The surface covered by this nanobody lies on a DUF3293 domain-containing protein from Burkholderiaceae and is formed mostly by helices, with some loop residues alongside. All structures and binding effects described here came from model predictions, and none should be taken as an experimental result.

Target sequence: MDIRTKYEKLYKAATYKIHSVPPIPLKIDERNPELVKLMKKHQLKNAAIITPCNPGSCKMPMDYNERRIEFFKEILEQRKYFYLPADNCDKETGHWHEPSFWITDIRLPEAKQLAIDFGQNAFVYTTSYAAPRLIWLIKEKR

Starting nanobody sequence: EVQLVESGGGLVQAGGSLRLSCVASGIIVSTRIMAWYRQPPGNERDWVATIYQDTTIYADSVKGRFTVSRDNAKNTLYLQMNSLEPEDTATYYCWDFARVIWGQGTLVTVSS

In silico complex, binder last:
């Protein structure tokens, strides 16, 4: 079973919250007028929600994830990306809660590479003109 | 498939130096976020340093004494440890941020 088949239903069921003021909860493939309004107000076309935590959806100890979060922030700041805190959770069960970041003005190739470097299966791409969508990071077989 | 093999540990006197190596296969070290961790005897693993492209960060306890580097031709990550203290005694592990598997590590013992 490939990674997408294993996790797609779970990832689409999650709520992805951007910690703006007020917070904006997103669902995959559902257009969000408040997100569009925020992005257009600030002339943003592209953004991504990426978690540095739990590579491959393997839950890691809190200390391990804290180091990943700190390094992720260092990379974003050194590359001059503006970002807001975000998280994703399974609101139906409450069993999964993951810190993440909403990163603005990041182009799709750069977002893909960053997510790959942190071992993620997928991330959320957010634009001012379409619903949030999952971008899958499928490893090619050799 | 993916392997990280640490080496270069041993017994060294306080104030001495040692260089650890982490030889990788199945990944290209220069394209990855790589880290060093250490596990002192009877304690949990502590983060030591992380390197990615031009960015390197160190734990406060080793800053100024330890240096991380890479040799891309050998696909190898290094940890140069100078001014070693008995508190640096630990098993040292290298780590690829995209992986969840620890290797065997290499033991460093610093005597007074």
């Amino acid at each position: 079973m490939d990674i997408r088949t294993k996790y797609e239903k779970l990832y689409k069921a999650a709520t992805y919250k951007i910690h703006s003021v007020p917070p904006i909860p997103l669902k995959i493939d559902e257009r969000n007028p408040e997100l569009v309004k925020l992005m257009k107000k600030h002339q943003l076309k592209n953004a991504a929600i990426i978690t540095p935590c739990n590579p491959g959806s393997c839950k890691m100890p809190m200390d391990y994830n804290e180091r990943r979060i700190e390094f992720f922030k260092e990379i974003l700041e050194q590359r001059k990306y503006f970002y807001l805190p975000a998280d994703n959770c399974d609101k139906e069960t409450g069993h999964w809660h993951e810190p993440s970041f909403w990163i603005t003005d990041i182009r799709l190739p750069e977002a893909k590479q960053l997510a790959i470097d942190f071992g993620q299966n997928a991330f959320v791409y957010t634009t001012s003109y379409a619903a949030p969508r999952l971008i899958w990071l499928i490893k090619e077989k050799r | 498939e993916v392997q990280l093999v640490e080496s270069g540990g041993g017994l060294v006197q306080a104030g001495g130096s040692l260089r650890l190596s982490c030889v990788a296969s199945g990944i290209i070290v220069s394209t990855r976020i790589m880290a060093w961790y250490r596990q002192p005897p009877g304690n949990e693993r502590d983060w030591v340093a992380t390197i990615y492209q031009d960015t390197t960060i160190y734990a406060d306890s080793v800053k100024g004494r330890f240096t991380v580097s890479r040799d891309n031709a050998k696909n190898t990550l290094y940890l140069q440890m100078n001014s070693l203290e008995p508190e640096d005694t630990a098993t040292y592990y290298c780590w690829d941020f995209a992986r969840v598997i620890w290797g065997q590590g290499t033991l460093v013992t610093v005597s007074s």

Residues are numbered sequentially along each chain, without an antibody numbering scheme. Each trial was compared with the baseline, the best design up to that point. The first baseline was the starting nanobody, which could not be placed on the target with confidence.

Trial 1 put tyrosine in place of the binder's Ile33 in CDR1 and tryptophan in place of Tyr52 in CDR2. Neither original residue had a reliable contact. Predicted affinity decreased. The larger aromatic side chains left the pose unresolved, so no structural reason could be given.

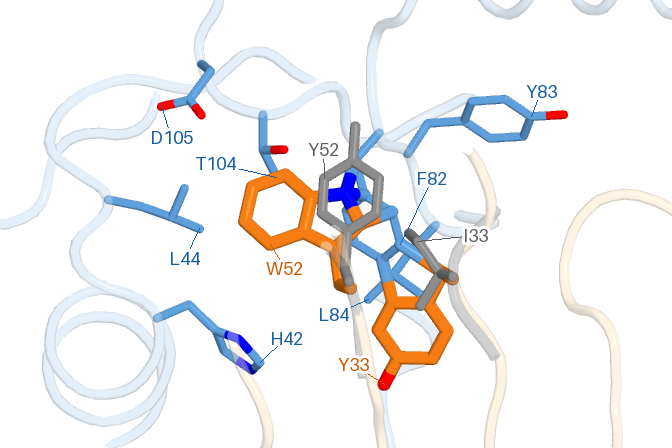
Tyr33 and Trp52 near target His42, Phe82 and Tyr83, with the old binder laid onto the new pose; old side chains are gray, new ones orange and target residues blue. Each close-up shows one of several predicted models, with close polar atoms joined by dashes; some don't hold up in repeat predictions, and the text doesn't count them.

Trial 2 placed asparagine at Val100 in CDR3, whose partners were likewise unknown. This too lowered predicted affinity. The polar side chain brought no trustworthy pose from which to explain the loss.

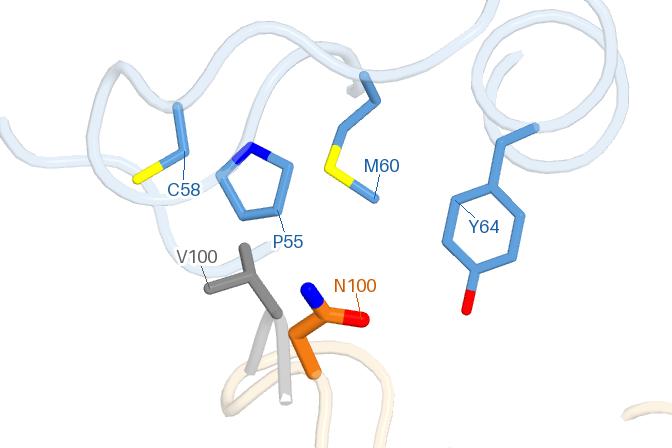
Asparagine in place of Val100, with target Pro55, Cys58, Met60 and Tyr64.

In trial 3, valine replaced both Tyr52 and the CDR3 residue Trp95, aromatics with no established contacts. The result was a decrease in predicted affinity, and the binder's position remained uncertain.

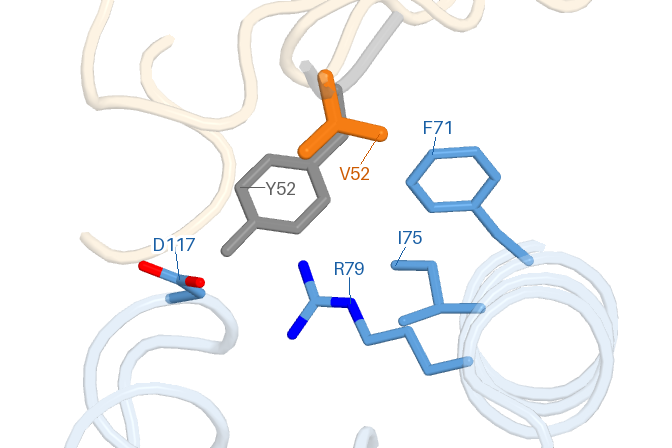
Valine in place of Tyr52, with target Phe71, Ile75, Arg79 and Asp117.

Trial 4 tested leucine in place of Phe97 and lysine in place of Arg99, both in CDR3 and neither with a known partner. Predicted affinity fell. Again no dependable pose emerged, and the starting design stayed the baseline.

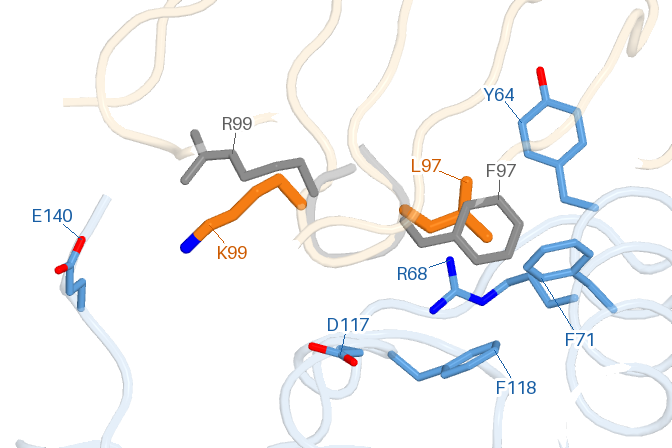
Leu97 and Lys99 replacing phenylalanine and arginine, with target Arg68, Phe118 and Glu140.

Trial 5 combined valine in place of Ile33 with leucine in place of Arg99, where the original contacts were still undefined. Predicted affinity increased, and both edits were kept. A pose could now be read: Val33 rested against target Phe71, Asp117 and Phe118, while Leu99 only grazed Pro55. A compact hydrophobic residue may have suited the target's aromatic rings, although removing the arginine's charge could also have mattered.

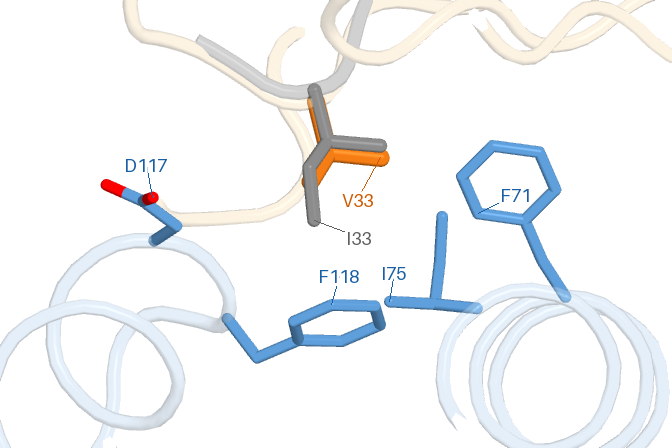
Valine in place of Ile33, with target Phe71, Ile75, Asp117 and Phe118.

Trial 6 introduced leucine in place of Trp95, which had lain against target Met60, and asparagine in place of Val100, which had touched Cys58. Predicted affinity rose sharply, and the pair entered the baseline. Asn100 now met Met60, whereas Leu95 had no consistent partner. Losing the bulky indole may have let CDR3 settle differently, but neither edit could be credited alone. Asparagine at this position had been unfavorable in trial 2, which suggested that its value depended on its neighbors.

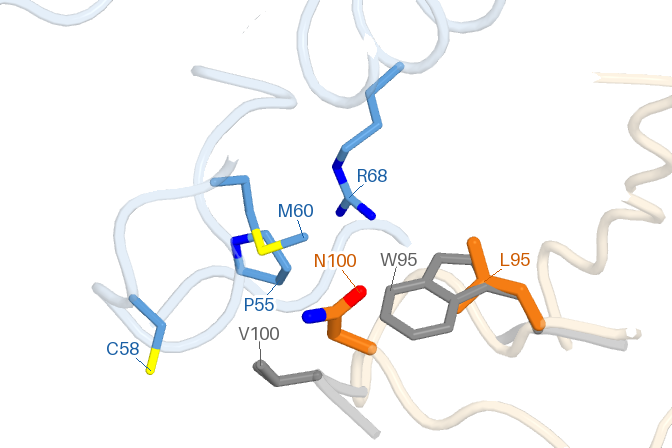
Leu95 and Asn100 replacing tryptophan and valine, with target Pro55, Cys58, Met60 and Arg68.

Trial 7 put methionine in place of Arg32 in CDR1 and phenylalanine in place of Tyr52. The arginine had formed a salt bridge with target Glu140; the tyrosine had packed against Phe71, Ile75 and Asp117 and hydrogen-bonded to that aspartate. A large decrease in predicted affinity followed. Phe52 preserved the packing but lacked the hydroxyl for the hydrogen bond, and Met32 lay against target Arg142 with no salt bridge. Either polar loss could have been responsible.

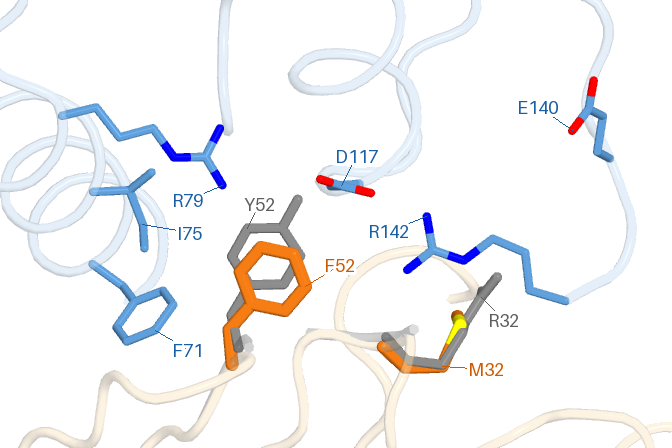
Met32 and Phe52 replacing arginine and tyrosine, with target Phe71, Asp117, Glu140 and Arg142.

In trial 8, lysine took the place of Ile57, a CDR2 residue touching target Phe71 and Glu74. Predicted affinity was essentially unchanged, and isoleucine was retained. Lys57 kept the Phe71 contact, plausibly through its hydrocarbon stem, but formed no salt bridge with the nearby glutamates.

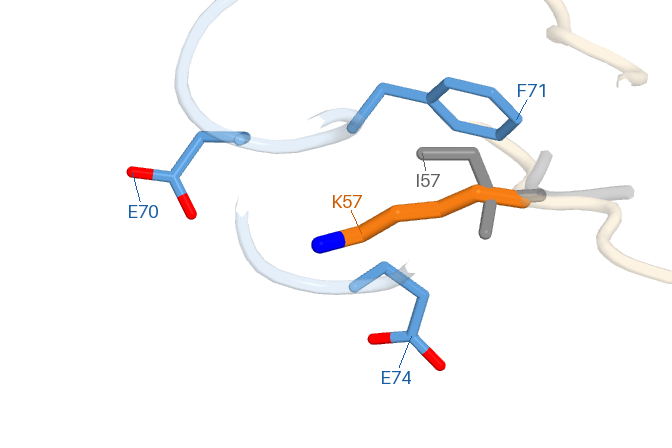
Lysine in place of Ile57, with target Glu70, Phe71 and Glu74.

Trial 9 tested isoleucine in place of Thr55 in CDR2. The threonine had contacted target Phe71, Ile75 and Gln78, hydrogen-bonding to the glutamine. The edit increased predicted affinity and was carried forward. Ile55 kept the same neighbors without the hydrogen bond, so covering the hydrophobic helix face was probably worth more. Elsewhere, binder Tyr52 gained a hydrogen bond to target Arg79, and Val33 lost touch with Asp117.

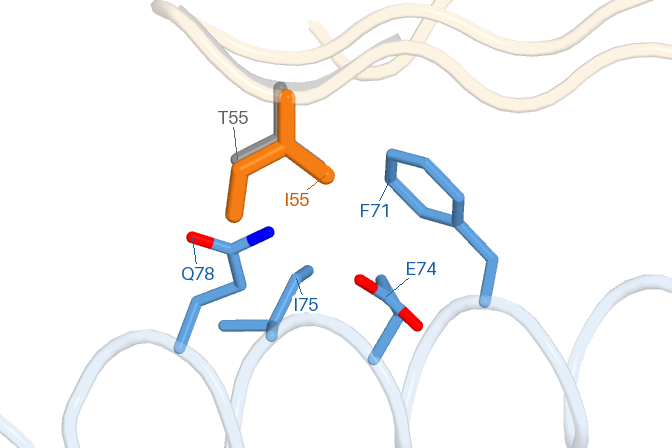
Isoleucine in place of Thr55, with target Phe71, Glu74, Ile75 and Gln78.

Trial 10 placed isoleucine at Met34, a CDR1 residue with no persistent target contact. Predicted affinity increased, making this the new baseline. Ile34 made no lasting contact either, although binder Ile57 now reached target Glu70. The benefit was presumably indirect, perhaps through better support of the loops from within the nanobody.

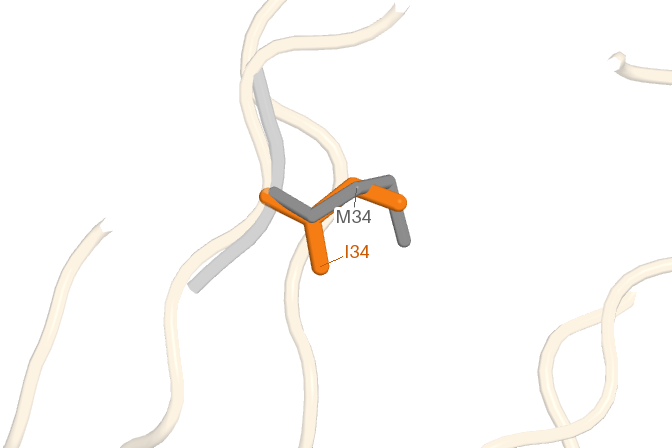
Isoleucine in place of Met34, with no target residue close enough to be drawn.

Trial 11 put asparagine in place of Tyr52, which by then packed against target Phe71, Ile75 and Asp117 and hydrogen-bonded to Arg79 and Asp117. Predicted affinity dropped steeply. Asn52 touched only Phe71, and the neighboring binder residue Gln53 lost its own hydrogen bond to Arg79. The short amide apparently could not cover the hydrophobic patch or reach the charged residues beyond it.

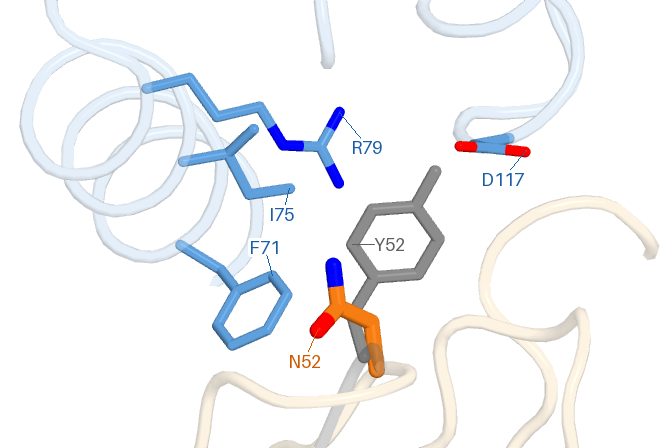
Asparagine in place of Tyr52, with target Phe71, Ile75, Arg79 and Asp117.

Trial 12 tried phenylalanine in place of Leu95, which had come to rest against target Tyr64. The decrease in predicted affinity was large. Phe95 found no stable partner, and the binder's Tyr52–Arg79 hydrogen bond and Asn100–Pro55 contact with the target disappeared. Val33 regained Asp117, and binder Glu44 moved away from the like-charged target Asp63, but these shifts did not compensate. The rigid ring may have fitted poorly and displaced the binder.

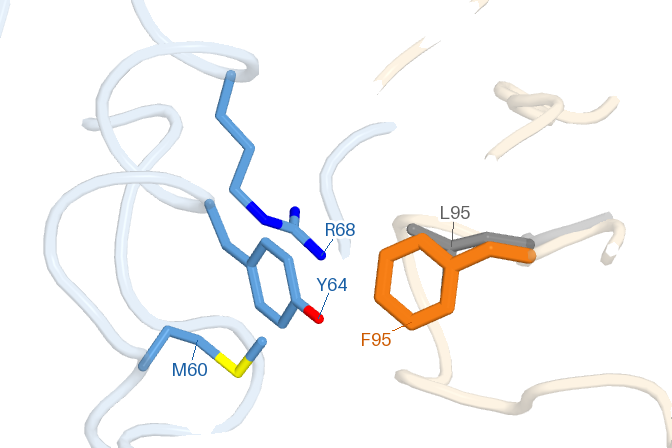
Phenylalanine in place of Leu95, with target Met60, Tyr64 and Arg68.

In trial 13, glycine replaced Ala98 in CDR3, which had packed against target Asp117. Predicted affinity decreased greatly. Gly98 merely brushed the target from Ile116 to Gly119, and Tyr52 lost its hydrogen bond to Arg79. The alanine's methyl group probably provided a close fit while limiting the loop's flexibility.

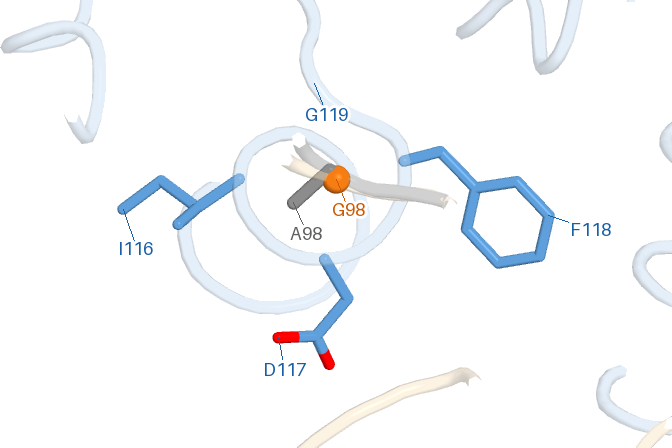
Glycine in place of Ala98, with target Ile116, Asp117, Phe118 and Gly119.

Trial 14 paired serine in place of Thr31 in CDR1 with aspartate in place of Tyr52. The threonine had only skimmed target Asp117, while the tyrosine had made the packing contacts and hydrogen bonds described in trial 11. Together the edits lowered predicted affinity. Ser31 skimmed Asp117 as before. Asp52 kept Phe71 and formed a salt bridge with Arg79, but gave up Ile75 and Asp117, and Gln53 lost its bond to Arg79. The salt bridge may explain why the loss was milder than with asparagine, though the serine edit clouded the comparison.

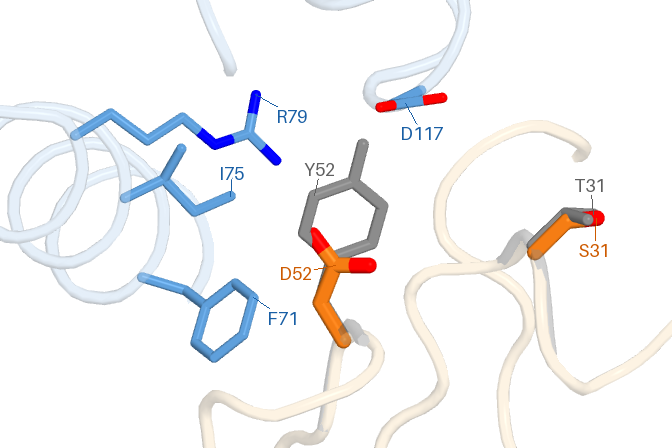
Ser31 and Asp52 replacing threonine and tyrosine, with target Phe71, Ile75, Arg79 and Asp117.

Trial 15 put proline in place of Leu95, the residue lying against target Tyr64. Predicted affinity fell a long way. Pro95 held no regular contact, Tyr52 lost target Arg79 and Ile57 lost Glu70, while Val33 and Glu44 shifted as in trial 12. Proline lacks leucine's reach and constrains the backbone, so it may have distorted the base of CDR3.

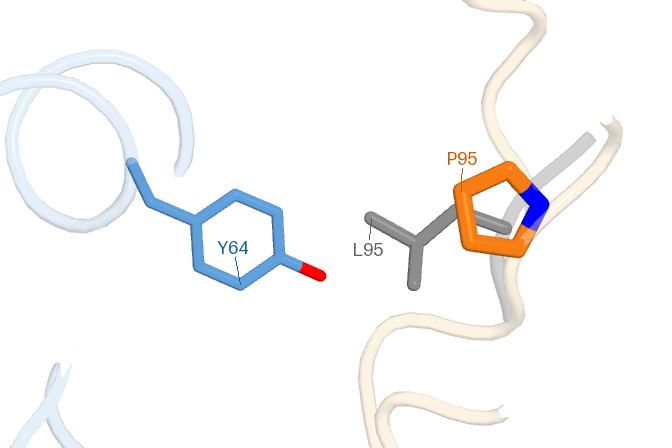
Proline in place of Leu95, with target Tyr64.

Trial 16 tested leucine in place of Phe97, which had packed against target Arg68 and Phe118 and made a backbone hydrogen bond to Arg68. The edit caused a large decrease in predicted affinity. Leu97 preserved both interactions with Arg68 but no longer reached Phe118. Tyr52 again lost Arg79, Ile57 lost Glu70, and Glu44 moved away from Asp63. The aromatic ring seemed necessary to span Arg68 and Phe118.

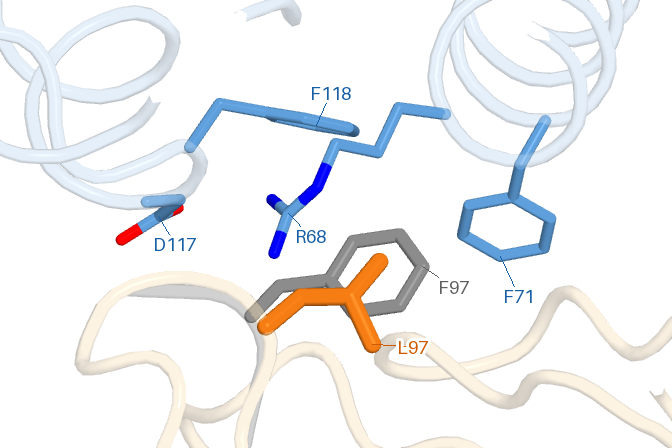
Leucine in place of Phe97, with target Arg68, Phe71, Asp117 and Phe118.

The best design was therefore the baseline set in trial 10, carrying Val33, Ile34, Ile55, Leu95, Leu99 and Asn100. Its predicted affinity was far above that of the start, and its modelled interface was confident.

Final nanobody sequence: EVQLVESGGGLVQAGGSLRLSCVASGIIVSTRVIAWYRQPPGNERDWVATIYQDITIYADSVKGRFTVSRDNAKNTLYLQMNSLEPEDTATYYCLDFALNIWGQGTLVTVSS

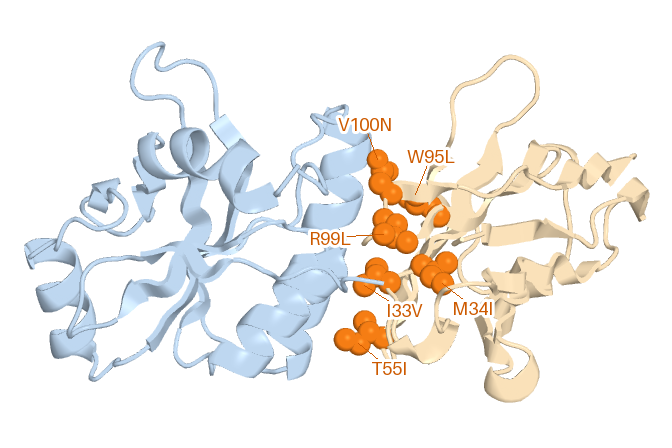
The whole final complex, with the target pale blue, the binder pale orange and the side chains that differ from the start as orange spheres.

For this target, the predictions favored hydrophobic cover of Phe71 and Ile75, edged with hydrogen bonds. Binder Val33, Thr50, Tyr52, Ile55 and Ile57 gathered around Phe71. Position 52 did best as tyrosine, whose ring supplied packing and whose hydroxyl could reach Arg79 and Asp117. Position 55 preferred isoleucine to threonine, position 57 tolerated lysine, and isoleucine at position 34 helped without direct contact.

In CDR3, the predictions favored aromatic Phe97 against target Arg68 and Phe118, small Ala98 against Asp117, and aliphatic Leu95 against Tyr64. That tyrosine also hydrogen-bonded to binder Asn100 and packed against framework Trp102. The choices they disfavored were short polar residues at position 52, phenylalanine or proline at 95, leucine at 97, glycine at 98, and the joint removal of Arg32's charge and Tyr52's hydroxyl.